The target is an ABM domain-containing protein from the Terrabacteria group.

Target sequence: MKFIQVMEFKSTIEEAQKGLEEYIEVAGSKTTARVVTICVDRDDPETIIQIIEFDSYESAMQNNELDETQESSSEHEENVGSVTFRNLDVAGVYEL

Starting nanobody, numbered sequentially along the chain: EVQLVESGGGLVQAGGSLRLSCVASGIDVGETLIAWYRQPPGNERDWVATIEGDRIHYADSVKGRFTVSRDNAKNTLYLQMNSLEPEDTATYYCWDQRFRIWGQGTLVTVSS

Co-folded model of the target and the binder:
Amino acid sequence: MKFIQVMEFKSTIEEAQKGLEEYIEVAGSKTTARVVTICVDRDDPETIIQIIEFDSYESAMQNNELDETQESSSEHEENVGSVTFRNLDVAGVYEL
Amino acid sequence: EVQLVESGGGLVQAGGSLRLSCVASGIDVGETLIAWYRQPPGNERDWVATIEGDRIHYADSVKGRFTVSRDNAKNTLYLQMNSLEPEDTATYYCWDQRFRIWGQGTLVTVSS
């Protein structure tokens, strides 16, 4: 079952994109993340939302152990503190 | 300061049981997704089980043998491991999603 993780944290979009791009460069094909969509709240420009797609819940949990993910997480925590997560099973995808 | 401390590891014979503890400070175990992982000698860490609220998930390799429980009053997560096999030999870690902090681990050795 495909799985989506939503991260919410306070930052600027510029800093958030830089951090994500650095992670992608160092993790490369090792990450189990498949698609990342990064957003900023239209009414609160310091609220960043990252929507991350994984092939399964287990693959998402396994991504946490990667050295590159641990390094990125440590740097991220130092910069923004705690992150609010939503852990979502994909019930369906509909194209209109 | 957020900290997770695992304990309860040791040497056990195949078929035996062991209960691990993960004591948290600086965070409430009832207010975060918290998980058990294990790292077999010479291998990467593998996800074992997760608890978030009342929902518990297990890796297929441990379903039916391992049980996660939580005591909010003691701010402690438990892993009850039954019917242990030599393949369960590993250092066991707990991890929290909110701060993405790892404990230092507790070693479990299952002898044949």
């Amino acid at each position: 079952m495909k799985f989506i993780q939503v991260m919410e944290f306070k930052s600027t979009i510029e800093e958030a994109q830089k951090g994500l791009e650095e992670y992608i460069e160092v993790a490369g094909s090792k990450t189990t993340a498949r698609v990342v969509t990064i957003c900023v709240d239209r009414d609160d420009p310091e609220t960043i939302i990252q929507i991350i797609e994984f092939d399964s819940y287990e693959s998402a949990m396994q991504n946490n152990e990667l050295d590159e993910t641990q390094e990125s997480s440590s740097e991220h925590e130092e910069n923004v503190g705690s992150v609010t997560f939503r852990n979502l099973d994909v019930a369906g995808v509909y194209e209109l | 300061e957020v900290q997770l401390v695992e304990s309860g590891g040791g040497l056990v014979q195949a078929g035996g049981s062991l209960r691990l503890s993960c004591v948290a400070s600086g965070i409430d175990v009832g207010e975060t997704l918290i998980a058990w992982y294990r790292q077999p000698p010479g291998n990467e860490r593998d996800w074992v089980a997760t608890i978030e609220g009342d929902r518990i998930h297990y890796a297929d390799s441990v379903k039916g043998r391992f049980t996660v429980s939580r005591d909010n009053a003691k701010n402690t997560l438990y892993l009850q491991m039954n019917s242990l096999e030599p393949e369960d030999t590993a250092t066991y870690y707990c991890w929290d999603q909110r701060f993405r902090i790892w404990g230092q681990g507790t070693l479990v050795t299952v002898s044949s």

All structures and effects described here are computed predictions rather than measurements.

The first mutant, bearing Thr50Asn and Phe99Trp, is predicted to bind far more weakly than the starting sequence. The binder's Thr50, in CDR2, hydrogen-bonds to the target's helical Tyr57, while Phe99, in CDR3, rests against the target's loop residue Ser82. Both replacements are larger and may crowd the interface, but the mutant cannot be placed reliably enough to tell.

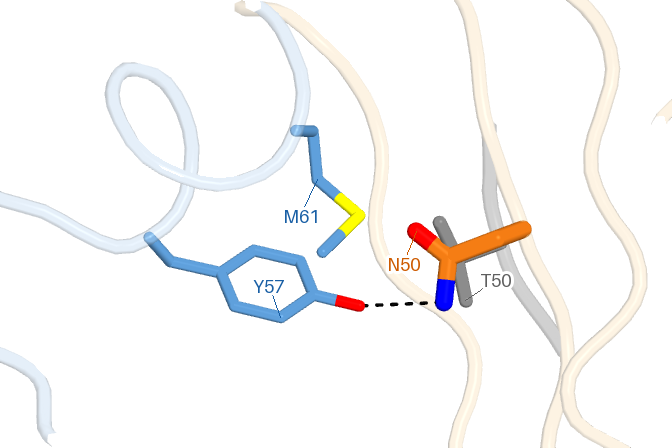
Thr50Asn near target Tyr57 and Met61, with the old side chain gray, the new one orange and target residues blue. In every panel, a dashed line is a polar contact in that particular model; the description keeps to bonds found in a majority of the models.

Pairing Thr50Val with Trp95Val sharply lowers predicted affinity. Valine keeps threonine's shape but lacks its hydroxyl, and in CDR3 it removes the broad ring that lies against target Asn64. With no dependable model of the complex, either loss could be responsible.

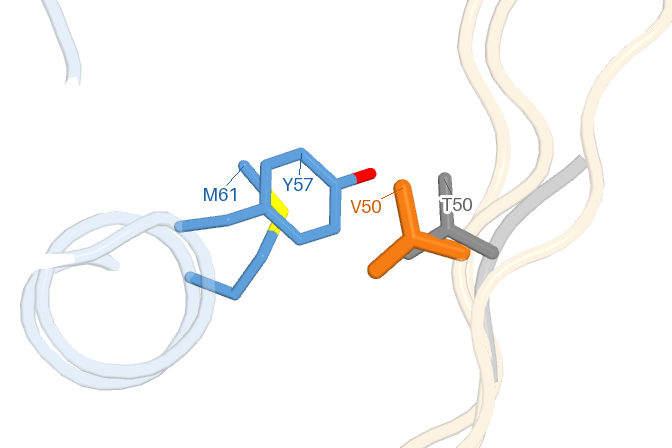
Thr50Val laid onto the earlier design's pose, near target Tyr57 and Met61.

Phe99Leu and Arg100Asn together hurt computed binding. The binder's Arg100 lies along target Ser73 and hydrogen-bonds to His76, whereas the shorter asparagine bonds to Gln70 instead. Leu99 leaves target Ser82 and only grazes Glu77, and the binder's Arg98 loses its backbone hydrogen bond to target Val83. CDR3 appears to loosen its hold on this loop.

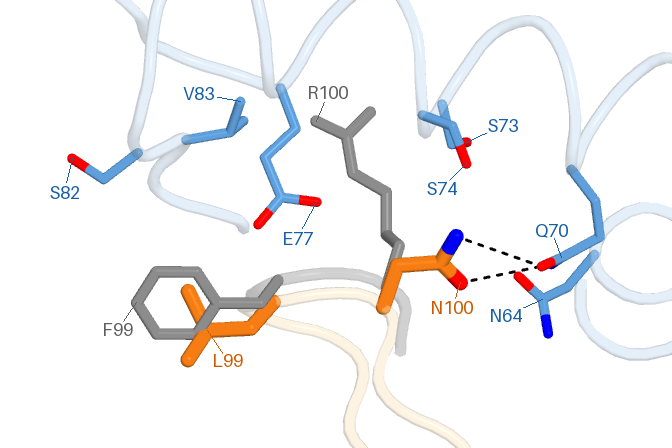
Arg100Asn and Phe99Leu amid target Gln70, Ser73, Glu77, Ser82 and Val83.

Against the parent sequence, the mutant with Arg98Thr and Arg100Ser loses on predicted affinity. Thr98 only skims target Ser82, Val83 and Phe85, without the backbone bond, and Ser100 falls short of target His76. CDR3 again gives up both attachments, so their contributions cannot be separated.

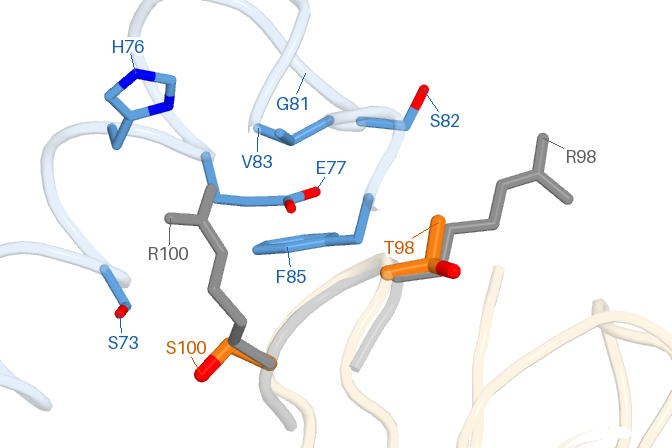
Arg100Ser and Arg98Thr near target Ser73, His76, Ser82, Val83 and Phe85.

The modelled effect of Thr50Ile with Arg100Thr is severely detrimental, and no credible binding geometry emerges. Isoleucine puts a larger, nonpolar group where the hydroxyl met target Tyr57, and threonine is probably too short to reach target His76.

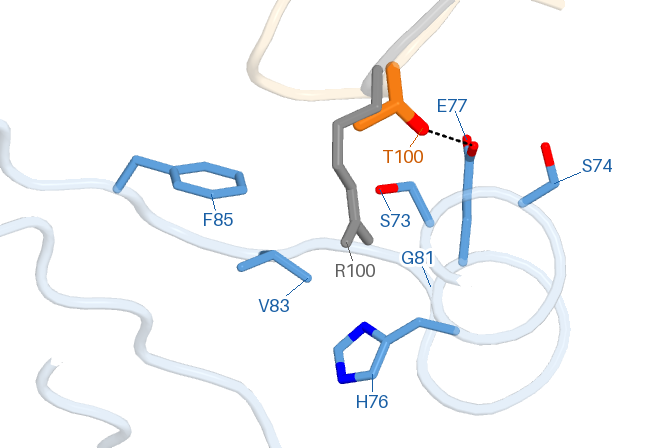
Arg100Thr near target Ser73, His76 and Glu77.

A binder carrying Leu33Met and Arg100Ser is expected to hold the target far less well than the parent sequence. Leu33, in CDR1, only brushes target Tyr57 and Asn87, and the mutant's placement is too uncertain to read. Ser100 did less damage alongside Thr98, which hints that the methionine adds a cost.

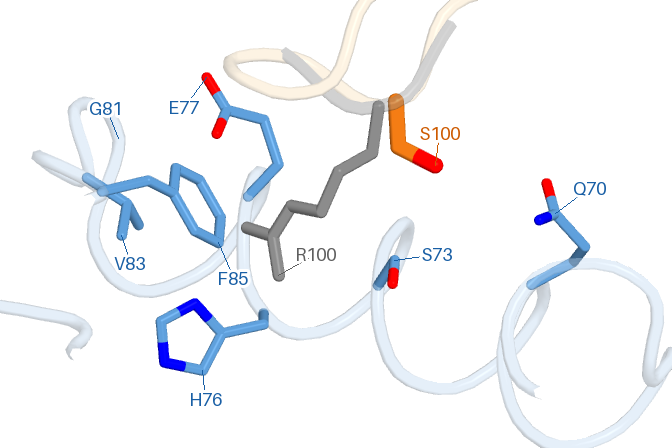
Arg100Ser near target Gln70, Ser73 and His76.

On its own, Phe99Tyr raises predicted affinity. The ring still rests on target Ser82, now with a hydroxyl that may suit these polar surroundings, although it makes no new hydrogen bond. In the binder's framework, Tyr37 settles against target Asn64 and Glu65, while Arg45 and Trp47 lose backbone bonds to target Gln62. This mutant becomes the parent sequence.

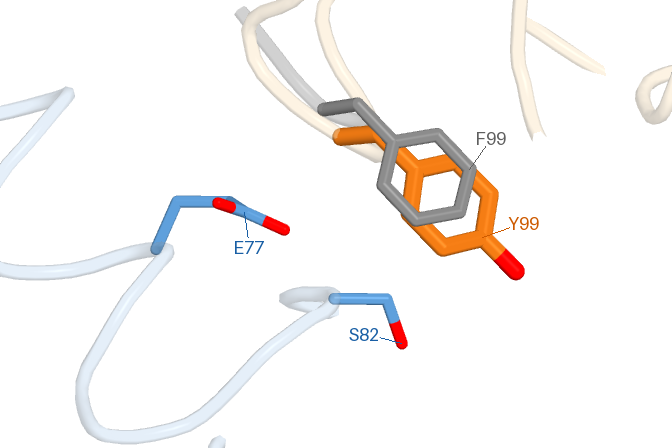
Phe99Tyr beside target Glu77 and Ser82.

Arg98Lys combined with Tyr99Val weakens computed binding. Both new residues still meet target Ser82, and Lys98 keeps the backbone bond to Val83, though the binder's Tyr37 slips off target Asn64. Lysine is the conservative change, so I suspect the missing aromatic ring, but this pair cannot establish that.

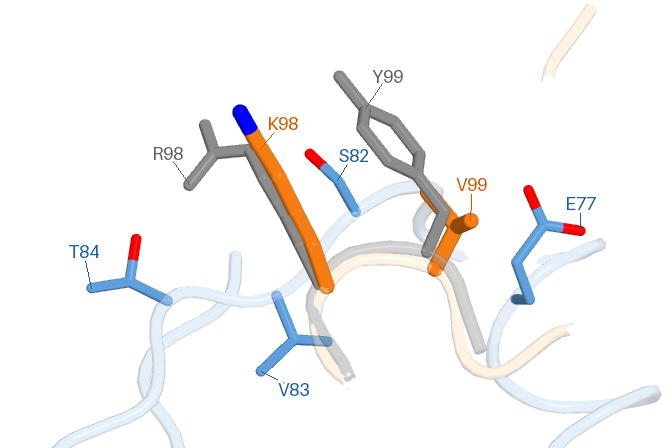
Arg98Lys and Tyr99Val beside target Glu77, Ser82 and Val83.

The His57Thr mutant roughly ties with the parent sequence on predicted affinity. This CDR2 residue leans on the target's Tyr57, and threonine maintains the contact, so the imidazole seems dispensable. The parent keeps histidine.

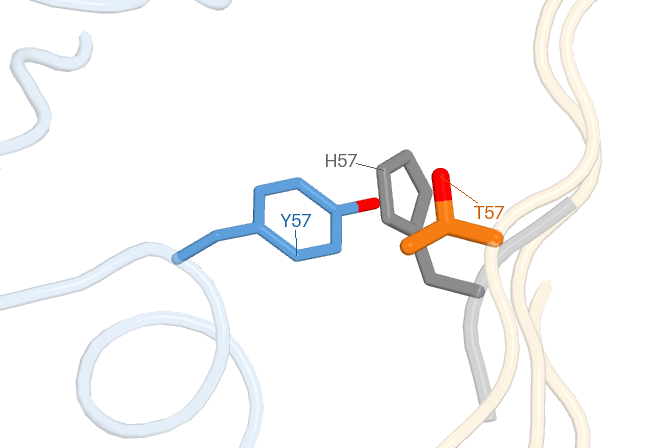
Binder substitution His57Thr against target Tyr57.

The computed effect of Thr50Leu with Gln97Lys is strongly unfavorable, leaving no trustworthy pose. In the parent, Thr50 fits against target Tyr57 and Met61, where leucine may be too bulky. Gln97, in CDR3, lies on the target's strand residue Phe85 and hydrogen-bonds to Asn87, and lysine would replace its amide with a positive charge.

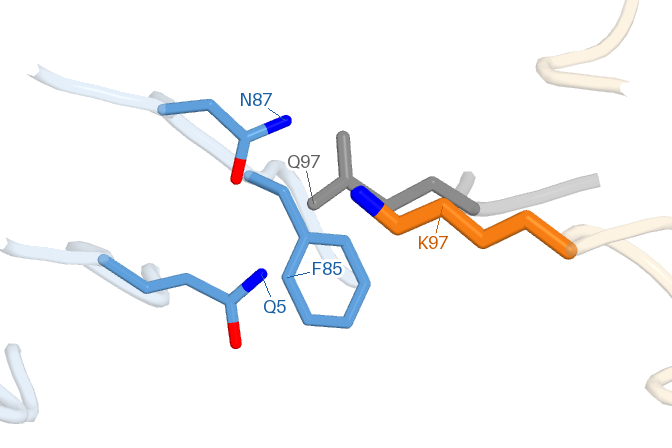
Gln97Lys near target Gln5, Phe85 and Asn87.

With Arg98His, the binder is predicted to stick about as well as the parent sequence. Histidine preserves the contact with target Ser82 and the backbone pairing with Val83. It adds a hydrogen bond to that valine's backbone without evident benefit and is not retained. Arginine's charge seems unnecessary here.

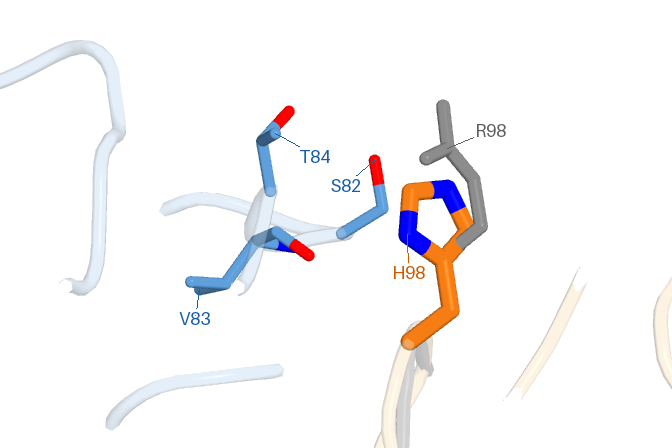
Arg98His beside target Ser82, Val83 and Thr84.

Introducing Ile56Thr and Arg98Gln increases predicted affinity. Position 56, in CDR2, has no consistent contact with the target before or after, and Gln98 meets target Ser82 and Val83 just as arginine did. The contacts do not explain the gain, and neither substitution can claim it alone. Both enter the parent sequence.

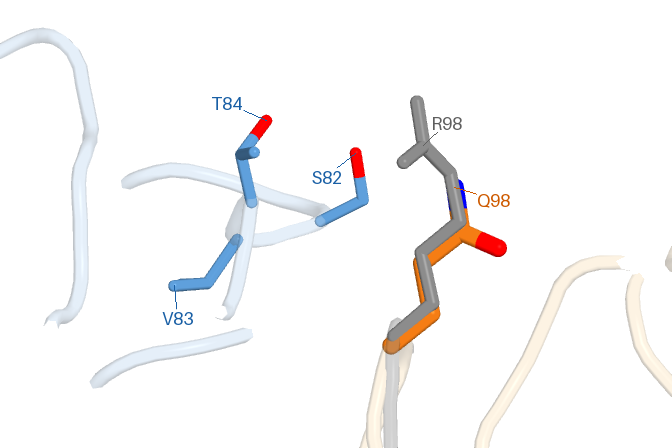
Arg98Gln beside target Ser82, Val83 and Thr84.

Gln97Asp together with Tyr99Gln badly hurts modelled binding, and the complex has no convincing arrangement. Aspartate is shorter than glutamine and brings a charge toward target Phe85 and Asn87, while Gln99 takes the ring away from target Ser82. Either could unsettle CDR3.

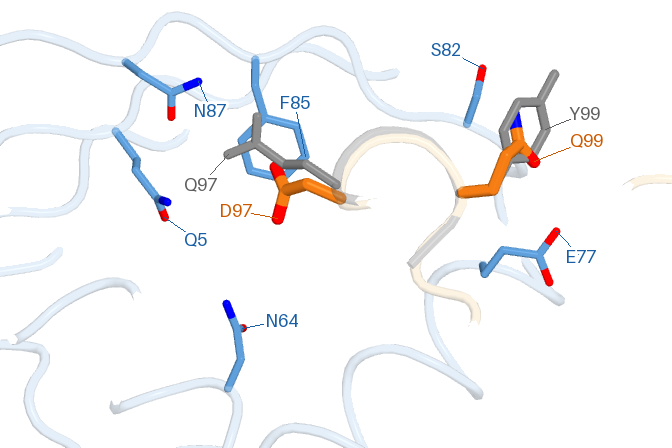
Gln97Asp and Tyr99Gln laid onto the earlier design's pose, near target Ser82, Phe85 and Asn87.

The mutant with His57Ser and Arg100Asn falls behind the parent sequence in predicted affinity. The binder's Ser57 still touches target Tyr57, so the more visible loss is at position 100. In this parent, arginine lies along target Ser73, Glu77 and Val83 and hydrogen-bonds to His76 and the Gly81 backbone, bridging helix and loop. Asparagine trades that for a bond to target Gln70.

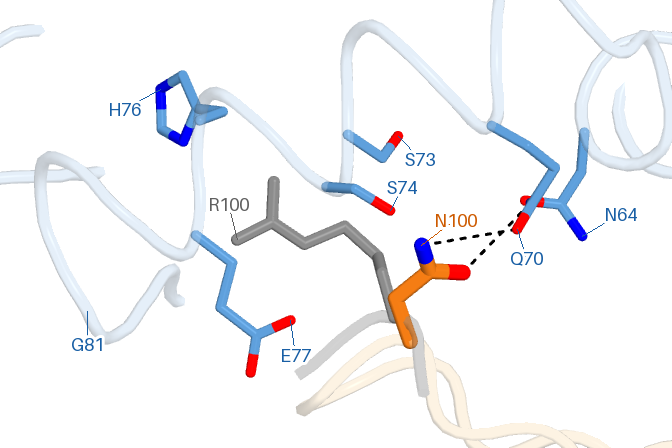
Arg100Asn near target Gln70, Ser73, His76, Glu77 and Gly81.

His57Ile alone is detrimental to predicted binding. Isoleucine still lies against target Tyr57, so the contacts offer no explanation. Since threonine was tolerated in an earlier parent, this position may prefer a polar side chain.

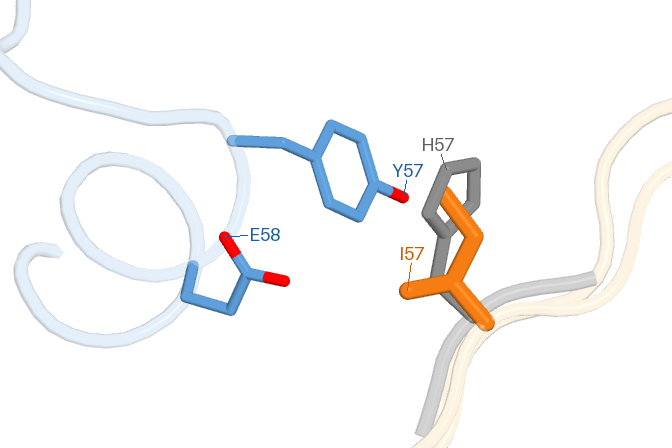
Binder substitution His57Ile near target Tyr57 and Glu58.

A binder with Glu52Asp and Gln97Leu is expected to bind much more poorly than the parent sequence. Glu52, in CDR2, and Gln97 both hydrogen-bond to target Asn87. The shorter aspartate hardly reaches it, and leucine keeps the contact with target Phe85 but has no polar group to offer. The pose shifts and the binder's Tyr37 loses target Asn64, suggesting that Asn87 helps hold the nanobody in register.

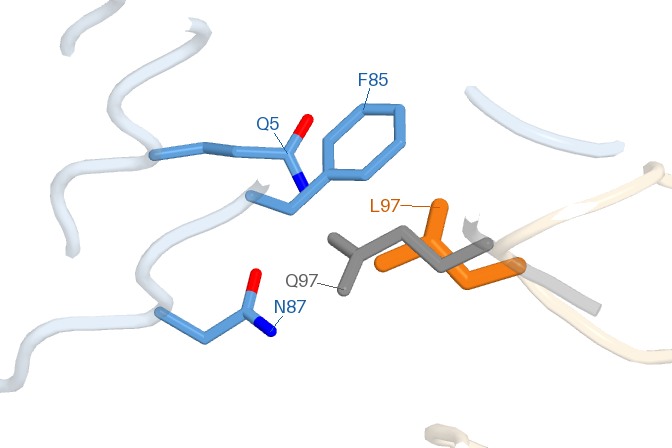
Gln97Leu near target Gln5, Phe85 and Asn87.

Leu33Gln with Arg100Thr reduces predicted affinity greatly. Gln33 gains a hydrogen bond to target Tyr57 but gives up leucine's hydrophobic contact with Met61. Thr100 keeps only target Ser73, losing the bonds to His76 and Gly81. The new polar contact apparently cannot make up for these losses.

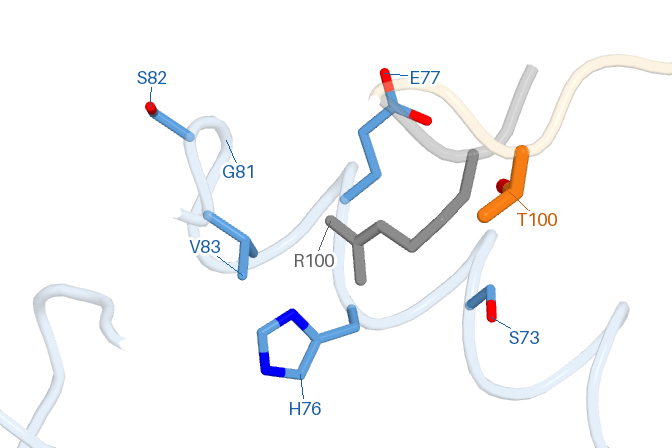
Arg100Thr near target Ser73, His76, Glu77 and Gly81.

Thr50Ser by itself helps computed binding. In the parent, threonine touches target Tyr57 without hydrogen-bonding to it. Serine makes that bond, and the binder's Leu33 now also lies against the tyrosine. Dropping the methyl group probably eases a tight fit, consistent with the poor showing of mutants carrying Asn, Val, Ile or Leu here, although each had a second substitution. Ser50 joins the parent sequence.

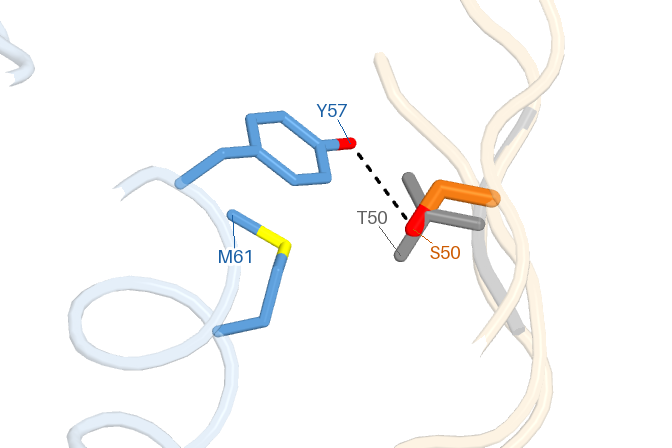
Thr50Ser beside target Tyr57 and Met61.

The Gln98Ser mutant is about level with the parent sequence in predicted affinity. Serine loses the contact with target Ser82 but keeps the backbone bond to Val83, suggesting that the main chain does most of the work here. The parent retains glutamine.

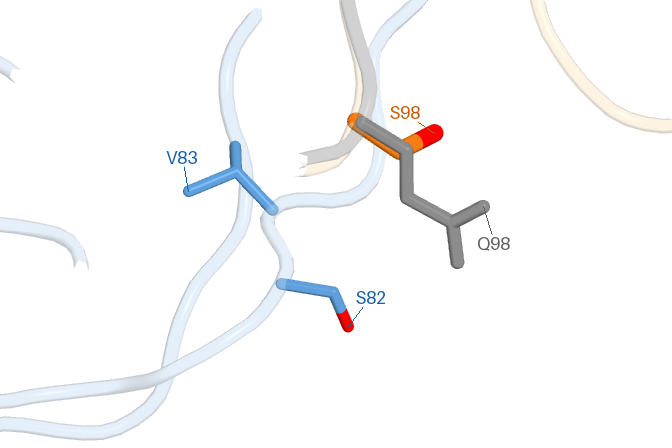
Gln98Ser beside target Ser82 and Val83.

The best design overall carries Thr50Ser, Ile56Thr, Arg98Gln and Phe99Tyr. It has a confidently modelled interface and is predicted to bind far better than the starting nanobody.

Final sequence: EVQLVESGGGLVQAGGSLRLSCVASGIDVGETLIAWYRQPPGNERDWVASIEGDRTHYADSVKGRFTVSRDNAKNTLYLQMNSLEPEDTATYYCWDQQYRIWGQGTLVTVSS

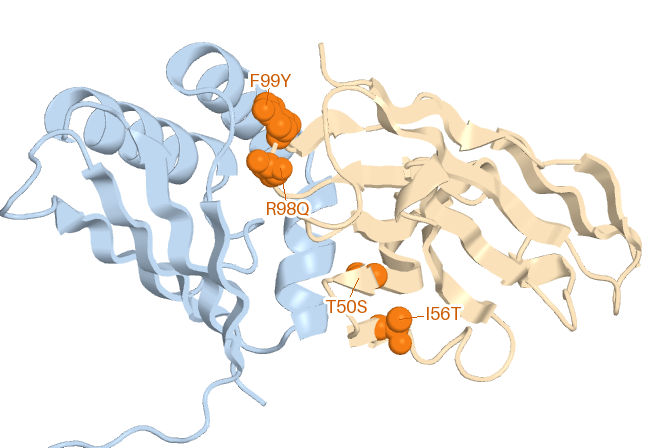
The whole final complex, with the target pale blue, the binder pale orange and side chains that differ from the start shown as orange spheres.

On the target's helical surface around Tyr57 and Met61, the predictions favor a small hydroxyl-bearing residue at binder position 50, best of all serine, with hydrophobic Leu33 alongside and histidine or threonine at 57. The binder's Tyr37, Trp47, Trp95 and Trp102 cover the stretch from target Tyr57 to Gln70, though none was tested alone. Along the target's strands, the favored design has Glu52 and Gln97 hydrogen-bonding to Asn87, and Arg55 forming a salt bridge with Asp89.

In CDR3, the predictions favor tyrosine at 99, against target Glu77, Gly81 and Ser82, and the long arginine at 100, reaching target His76 and the Gly81 backbone. Position 98 accepts varied side chains provided its backbone still pairs with target Val83. They argue against isoleucine at binder position 57 and, on the less direct evidence of double mutants, against bulk or a missing hydroxyl at 50, a nonaromatic residue at 99, a short side chain at 100, and losing the hydrogen bonds to target Asn87.